# A nanobody for a patch of acids and hydrocarbons

How do you grip a surface that is partly charged and partly greasy? On this site of a Paenibacillus 2-haloalkanoic acid dehalogenase, glutamates sit beside isoleucines, alanines and a methionine. A binder has to cover the nonpolar side chains without cutting the carboxylates off from hydrogen-bond partners.

The target sequence is: MLIDQAKEVVTVLRKKYKTGLITNGKTNIQYGKIDQIGMRNDFDIIIVSEEAGVKKPDPSIFEMACTALDVRSEECIYIGDHPMNDIEGAFRAGMETIWMQANQPWQDGLTAKPLHTIDQLSKLKELL

The starting nanobody is: EVQLVESGGGLVQAGGSLRLSCVASGIDVGIYWLAWYRQPPGNERDWVATIFSRFISSADSVKGRFTVSRDNAKNTLYLQMNSLEPEDTATYYCWDNQNNIWGQGTLVTVSS

Modelled complex:
């Protein structure tokens, strides 16, 4: 968990952008993780797939985020590490993407073309 | 200021029905992401149902028995609970995801 880097990056980006978090999982587990890192109030919307009734990469969950933030998908950049769930899912929902390269290799057959590929969240402060 | 006030809880026999209400102020129930949670005695809060724009979902444990709805004119969220079982005994809360605001809760006790 990238606790210090993630919080700093979101704090900086919130000065210019509406921010959201979409996570697949159960509500008790995911909100517990968010509370542990002290970021519950750092996002304008938090969507946990259990309480949304759908999960990434289903386009509906990305649409819910856009509706909650009152923005169009074309105005959004989605940052994630999972090539299918995050990047392909958000791309298919009409968003631009930035791939955070971590432990997940890129999968064959995906159509998304991320604007950037990064290996540290802090790079977002330079790119955005 | 956002406030959520639940009501409609009480004692009901197994197999019975109850309708909970959550009156909202400071937000529009037709627009905001709203949910029902419940906290059984001695346990964590569990998600029950969500209503947000055209999106409605509910937990598997209550599907077919509980229905979430809203009345925009009264700015009120409802939870219709049918075929109640003793395991449904809990304090029921409504929640505004976008502001992270909870109501005070309304107690539902289902006797066997």
């Amino acid at each position: 968990m990238l606790i210090d880097q993630a919080k700093e990056v979101v704090t900086v980006l919130r000065k210019k952008y509406k921010t959201g978090l979409i996570t697949n999982g159960k509500t008790n587990i995911q909100y517990g993780k968010i509370d542990q890192i002290g970021m519950r109030n750092d996002f304008d919307i938090i969507i946990v797939s259990e309480e949304a009734g759908v999960k990434k990469p289903d386009p509906s969950i990305f649409e819910m985020a856009c509706t909650a933030l009152d923005v169009r998908s074309e105005e959004c950049i989605y940052i994630g590490d999972h090539p299918m769930n995050d990047i392909e899912g958000a791309f298919r929902a009409g968003m631009e993407t930035i791939w955070m390269q971590a432990n997940q290799p890129w999968q064959d057959g995906l159509t998304a073309k991320p604007l950037h590929t990064i290996d540290q969240l802090s790079k977002l402060k330079e790119l955005l | 200021e956002v406030q959520l006030v639940e009501s409609g809880g009480g004692l009901v026999q197994a197999g019975g029905s109850l309708r909970l209400s959550c009156v909202a102020s400071g937000i529009d129930v037709g627009i905001y992401w709203l949910a029902w949670y419940r906290q059984p005695p001695g346990n964590e809060r569990d998600w029950v149902a969500t209503i947000f724009s055209r999106f409605i979902s509910s937990a598997d444990s209550v599907k077919g028995r509980f229905t979430v709805s809203r009345d925009n004119a009264k700015n009120t969220l409802y939870l219709q609970m049918n075929s109640l079982e003793p395991e449904d005994t809990a304090t029921y809360y409504c929640w505004d995801n976008q502001n992270n605001i909870w109501g005070q809760g309304t107690l539902v006790t289902v006797s066997s």

Residues are numbered sequentially along each chain, with no antibody numbering scheme. All structures and binding effects here are computed, not measured. Each mutant is built on the best design so far and compared with it, and every mutation is in the binder.

## CDR2 and the neighboring CDR1

Is the T50I/R54N/S57H mutant going to bind the target worse? Yes, it is predicted to. In the starting design, the binder's T50 and S57 hydrogen-bond to the backbone of target E51, while R54 forms a salt bridge with target E63. The mutant removes both hydroxyls and the positive charge, and it has no reliable modelled pose. The lost polar pairings probably matter, but their effects cannot be separated.

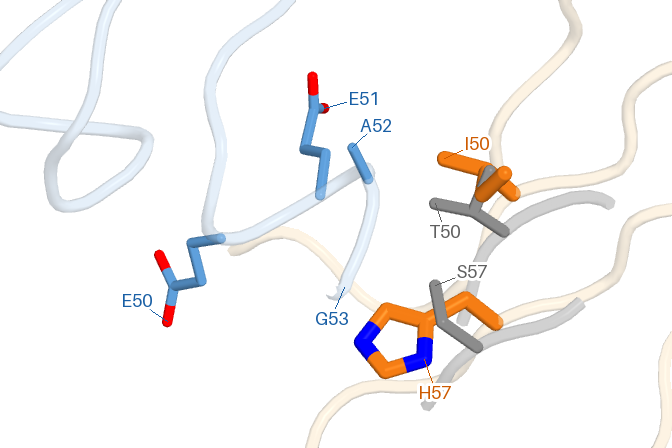
S57H and T50I beside target E50, E51, A52 and G53, with old side chains in gray, new ones in orange and target residues in blue. These views use one predicted model apiece and draw its polar contacts as dashes; some don't hold up in repeat predictions, and the text doesn't count them.

Does S53D reduce binding? No, predicted binding holds. The binder's S53 only grazes T67 on a target helix, and the slightly larger aspartate rests against it. That closer fit brings no clear benefit, so the starting design stays.

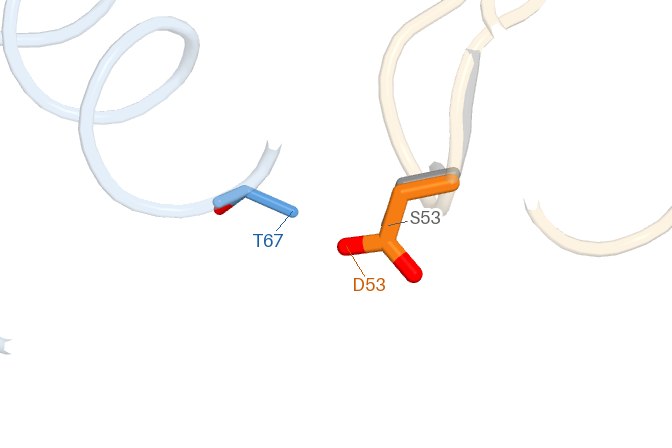
S53D next to target T67.

Does I31T improve binding? No, it is roughly neutral in the model. Neither isoleucine nor threonine at this CDR1 position keeps in contact with the target, which probably explains the indifference. The mutation is not kept.

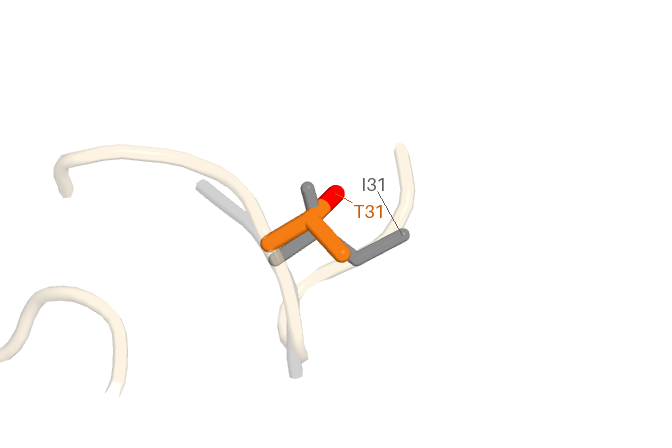
I31T, with no target residue close enough to be drawn.

After T50D/F52L/F55K, does the binder attach better than before? No, it is expected to attach far less well. The binder's F52 lies on target M64, T67 and A68, and F55 lies on E63 and M64, so both rings cover the same helix. Both are replaced here, while T50D brings a negative charge close to target E51. Any of these could contribute, and the mutant's pose is too uncertain to tell.

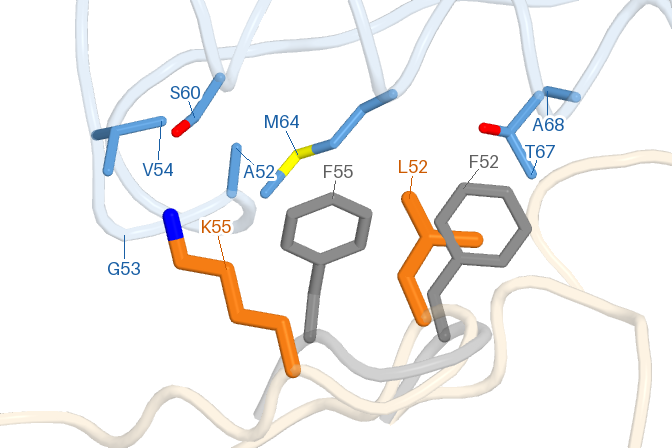
F52L and F55K laid onto the earlier design's pose, near target A52, S60, M64, T67 and A68.

Gain, loss or no change from F52G? A large predicted loss, with no dependable pose. Glycine leaves no side chain to cover target M64, T67 and A68, and it also makes the loop more flexible. Since this mutation comes alone, it suggests that position 52 needs some bulk against the helix.

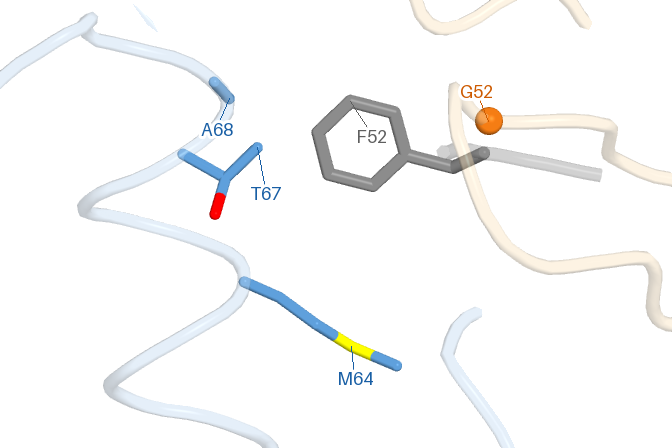
F52G facing target M64, T67 and A68.

Which binds more tightly, T50I/F52K/F55Q or the best design so far? The best design so far, by a wide predicted margin. The mutant trades the rings around target M64 for flexible side chains with polar tips, and loses the hydroxyl that reaches the backbone of target E51. No trustworthy pose emerges. Lysine and glutamine are plausibly poor covers for a methionine, though T50I may share the blame.

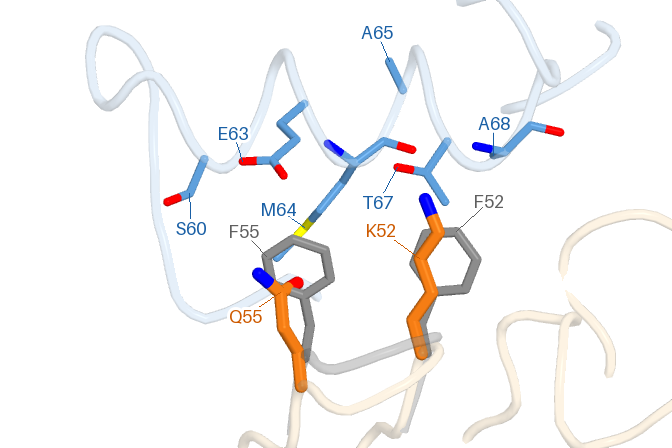
F52K and F55Q laid onto the earlier design's pose, near target E63, M64, T67 and A68.

## Around the target's E51 and M64

Is W33S/T50G/S57G going to bind worse? Yes, far worse by prediction. The binder's W33, in CDR1, spans target I47, E51, A52 and M64, linking a strand to the nearby helices. Serine cannot fill that space, and the glycines give up the hydrogen bonds to the target's E51 backbone. Losing packing and polar anchors together may be why the model cannot place this mutant.

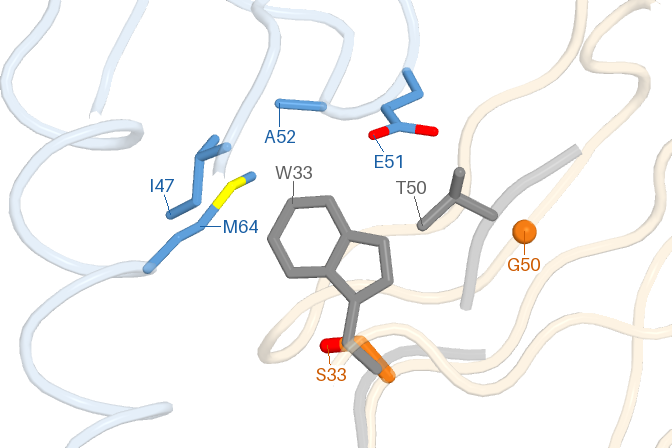
W33S and T50G laid onto the earlier design's pose, near target I47, E51, A52 and M64.

Does F52Y/F55L/W95L reduce binding? Yes, the model predicts a steep drop and leaves the pose unresolved. Tyrosine adds a hydroxyl to the ring beside target M64 and A68. The leucines replace F55 on that helix and W95, the CDR3 residue lying against target Y31 and E51. Leucine is hydrophobic but lacks a broad, flat face, so shape may matter here, although no mutation is tested separately.

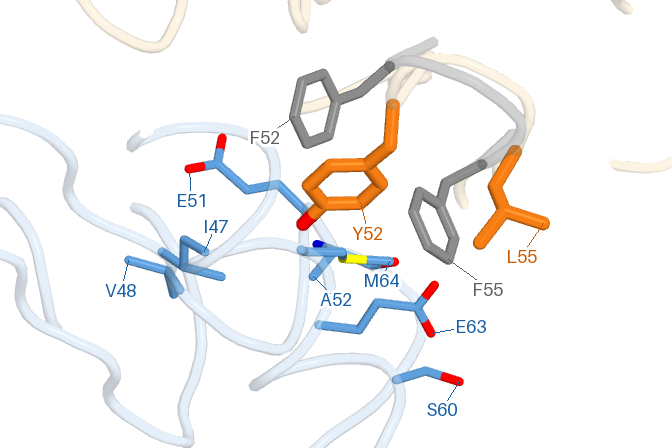
F52Y and F55L laid onto the earlier design's pose, near target I47, E51, A52, E63 and M64.

Does W33V/F55D/N100E improve binding? No, it makes predicted binding much worse. Valine shrinks the cover over target I47, and aspartate puts an acid where F55 touched target E63, inviting repulsion. In CDR3, N100 hydrogen-bonds to target R40. Glutamate could in principle pair with that arginine, but there is no credible pose to show whether it does.

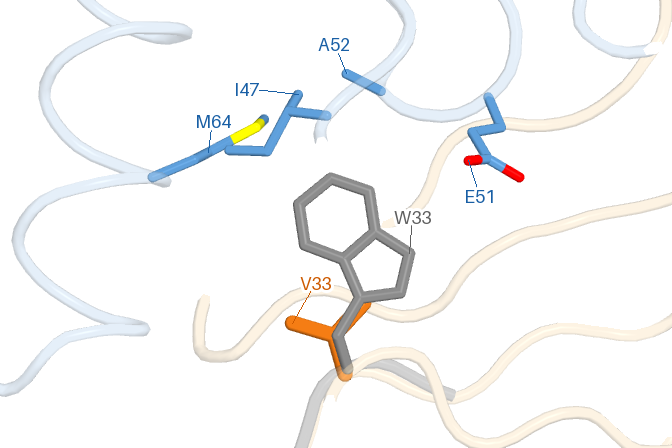
W33V laid onto the earlier design's pose, near target I47, E51, A52 and M64.

With S53T/F55I/Q98K, does the binder attach better? No, it attaches far less well in the prediction, and its placement is uncertain. The binder's S53 only brushes target T67, as Q98 does I45 and A68. F55 has the firmest contacts to lose, which makes its replacement by a branched isoleucine a natural suspect. Still, a new lysine beside nonpolar target residues could also be costly.

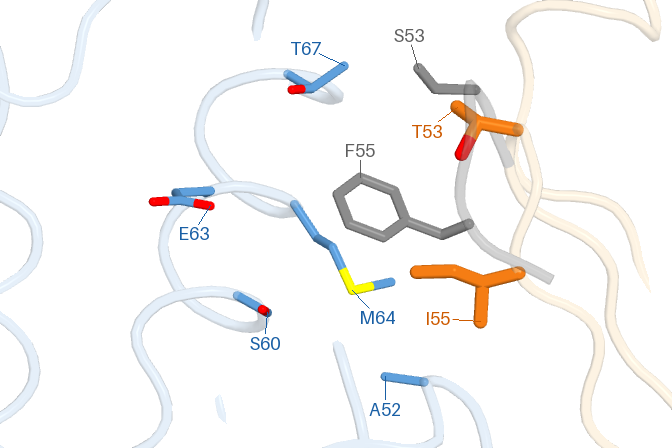
F55I and S53T near target A52, S60, E63, M64 and T67.

Gain, loss or no change from W33R? A large loss is predicted, and no convincing pose remains. Arginine might seem a good partner for target E51, but W33 also covers I47, A52 and M64. The likely lesson is that this largely nonpolar spot suits an aromatic face better than a flexible, charged chain.

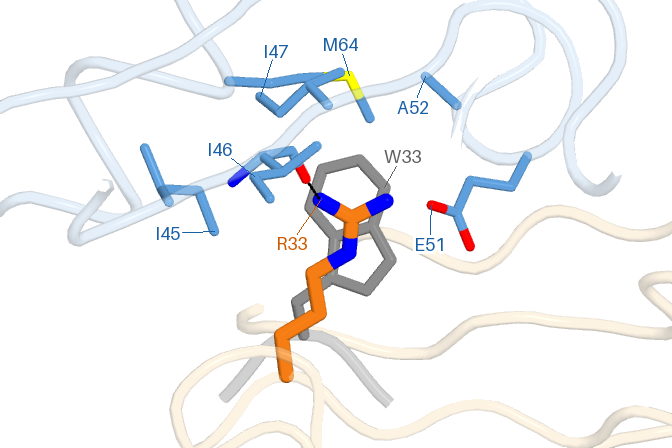
W33R among target I45, I46, I47, E51, A52 and M64.

## The rim and center of the interface

Which binds more tightly, G30E/S53D/S58Y or the best design so far? The mutant does, according to the model. D53 again rests on target T67, while positions 30 in CDR1 and 58 in CDR2 make no lasting target contact before or after. S53D alone was neutral, so the contacts do not explain the gain, and an indirect effect on loop shape is only a guess. All three mutations are carried forward in the new best design so far.

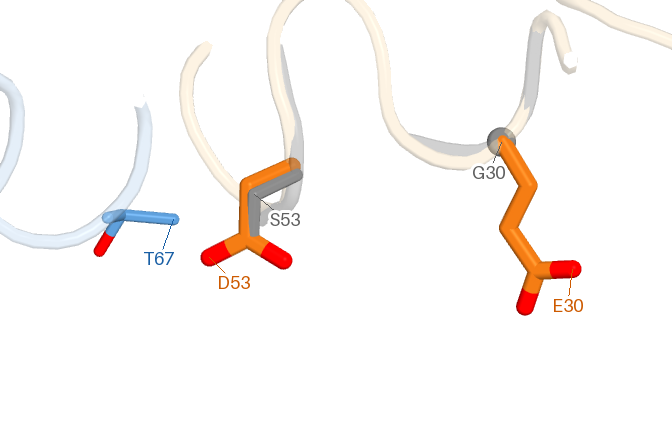
S53D and G30E, with target T67.

Is W33H/T50H/Q98V going to bind worse? Yes, far worse in the prediction, with no settled pose. Histidine offers a smaller, more polar ring than W33 over target I47 and M64, and is bulkier than T50 beside target E51. In the best design so far, Q98 lies against target I45 and hydrogen-bonds to the backbone of A68, a bond that valine's side chain cannot make. Each change has a plausible cost.

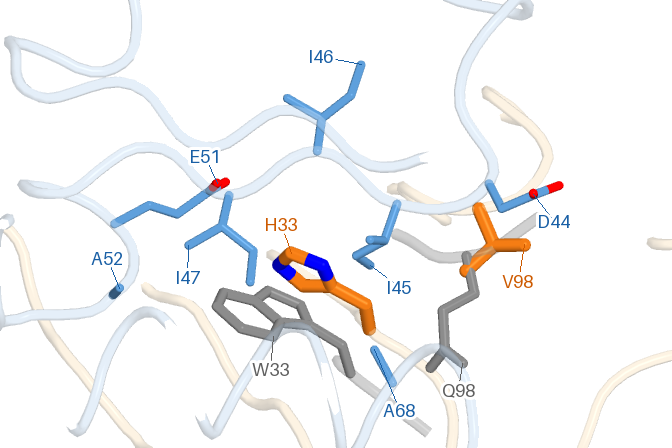
W33H and Q98V near target I45, I47, E51, A52 and A68.

Does D53L/R54Q/S57R reduce binding? Yes, it lowers predicted binding. L53 only skims target T67, and Q54 loses the salt bridge to target E63 without finding another partner. R57 lies across target E51, A52 and G53 but gives up the serine's backbone hydrogen bond.

The network around target E51 also rearranges. The binder's W33 gains a hydrogen bond to it, framework residue Y37 loses one, and T50 trades its backbone bond for packing and a different hydrogen bond to the same glutamate. The new contacts apparently do not make up for those lost.

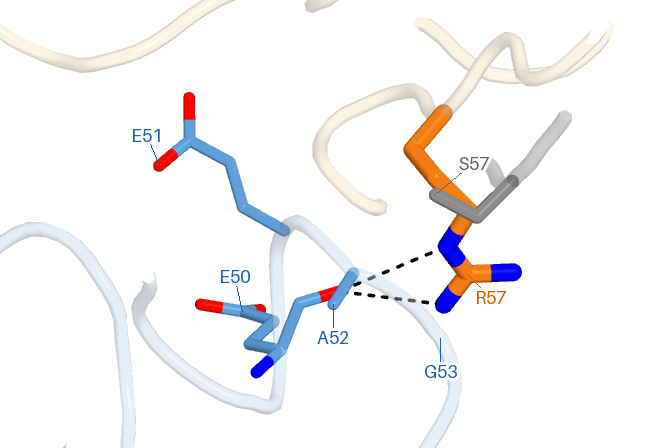
S57R beside target E50, E51, A52 and G53.

Does T50F/F55L/W95V improve binding? No, computed binding is much worse and the pose is unreliable. Phenylalanine puts a large ring where T50 bonds to the target's E51 backbone. Meanwhile F55, now resting on target M64, and W95, now on target Y31, both shrink. Crowding in one place and gaps in the others could account for the result.

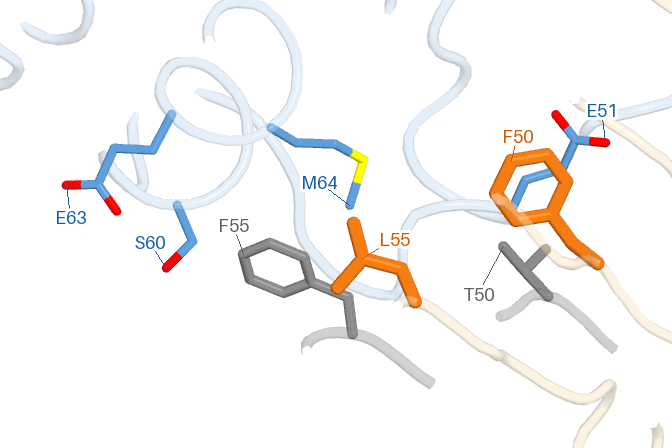
F55L and T50F near target E51, S60, E63 and M64.

## The target's strand and helix faces

After T50N/F55L/N97W, does the binder attach better? No, it is predicted to attach far less well, without a well-defined pose. The binder's N97, in CDR3, sits against target I45 and hydrogen-bonds to the backbone of I46, and tryptophan may be too big to do the same. T50N stays polar but changes the reach toward target E51, while F55L again takes a ring off target M64. The loss cannot be pinned on any one of them.

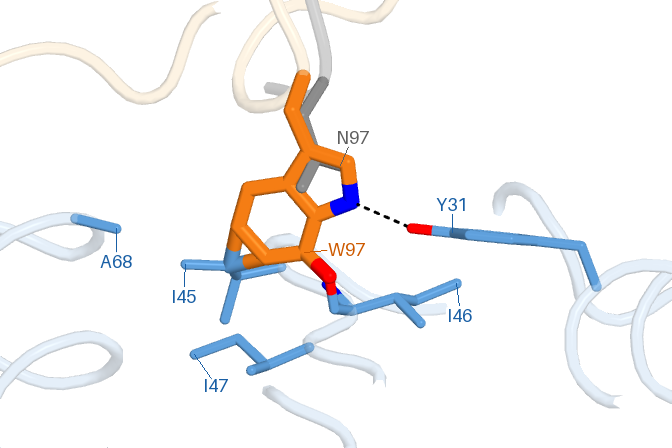
N97W near target Y31, I45, I46, I47 and A68.

Gain, loss or no change from F55W? A predicted gain. In the best design so far, F55 rests only on target M64, whereas tryptophan extends across E63, M64 and T67. The broader ring probably covers the helix more fully, which fits the poor showing of every mutant with a nonaromatic residue here. F55W is carried forward.

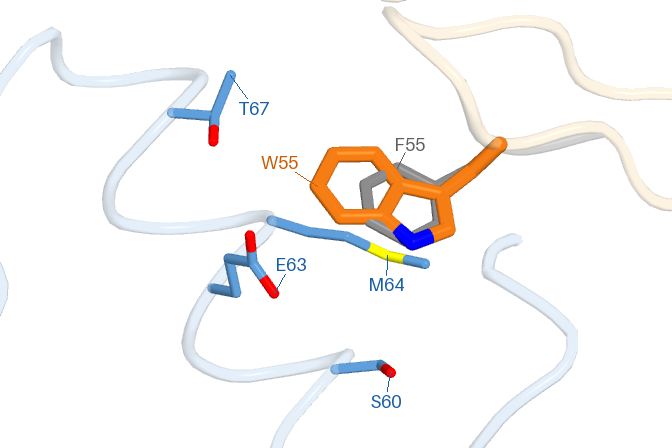
F55W against target S60, E63, M64 and T67.

Which binds more tightly, W33Y/F52L/S57A or the best design so far? The mutant is predicted to, and all three mutations are kept. Y33 stays on target I47 and E51, gives up A52 and M64, reaches I45 and adds a hydrogen bond to E51. Tyrosine's ring and hydroxyl seem well matched to this mix of hydrocarbon and acid. Elsewhere, the binder's Y37 picks up packing on target T27, and Q98 sits against I45.

L52 still covers target M64 and A68, though no longer T67. A57 loses the backbone hydrogen bond and makes only glancing contact with target E51, A52 and G53. No single mutation can claim the gain, but in this setting neither a ring at 52 nor a hydroxyl at 57 is required.

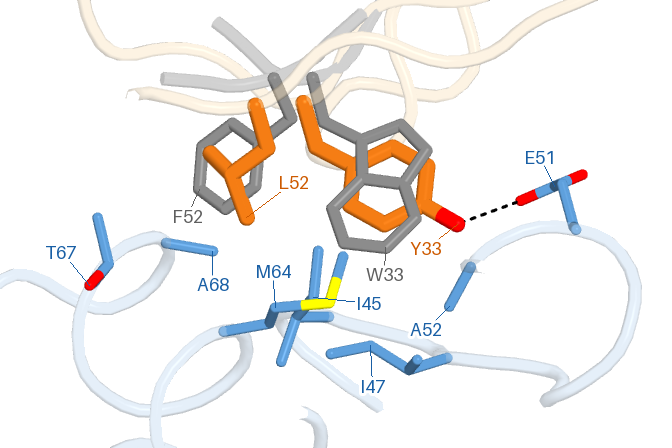
W33Y and F52L near target I45, I47, E51, A52, M64, T67 and A68.

## What this target wants from a binder

The best design overall carries G30E/W33Y/F52L/S53D/F55W/S57A/S58Y. It is predicted to bind far better than the start, and its interface is modelled with confidence.

Its sequence is: EVQLVESGGGLVQAGGSLRLSCVASGIDVEIYYLAWYRQPPGNERDWVATILDRWIAYADSVKGRFTVSRDNAKNTLYLQMNSLEPEDTATYYCWDNQNNIWGQGTLVTVSS

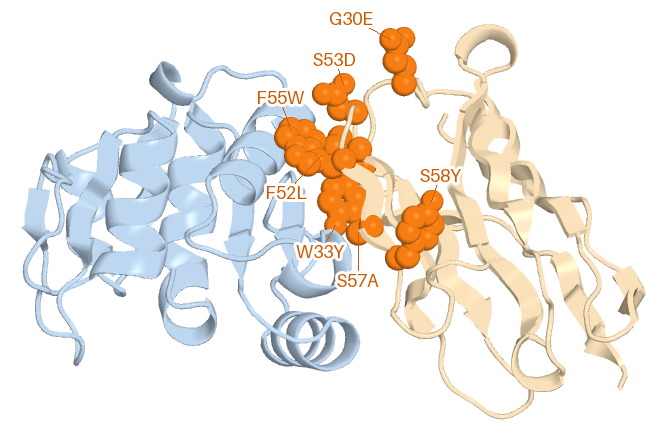
The whole final complex, with the target in pale blue, the binder in pale orange and side chains that differ from the start as orange spheres.

The predictions favor nonpolar cover for the target's strand and its M64 helix. Binder position 33 does best with a large aromatic, tyrosine or tryptophan, over target I47 and E51. Position 52 wants a substantial hydrophobic side chain, leucine or phenylalanine, on target M64 and A68. Position 55 wants a broad ring along the helix, preferably tryptophan.

They also favor keeping polar partners around that core. Target E51 takes hydrogen bonds from the binder's Y33 and Y37, and at its backbone from T50, while W47 and W95 pack against it. The binder's R54 pairs with target E63. In CDR3, N97 and Q98 reach the backbone of target I46 and A68, and N100 reaches R40. Support for these residues is less direct, since none is mutated alone.

The clearest things to avoid are glycine at binder position 52 and arginine at 33. Mutants that replace T50, R54 or W95, or remove the ring at 55, also consistently fare worse in the model, though always alongside other mutations. Positions 31, 53 and 57 appear to leave more room for variation.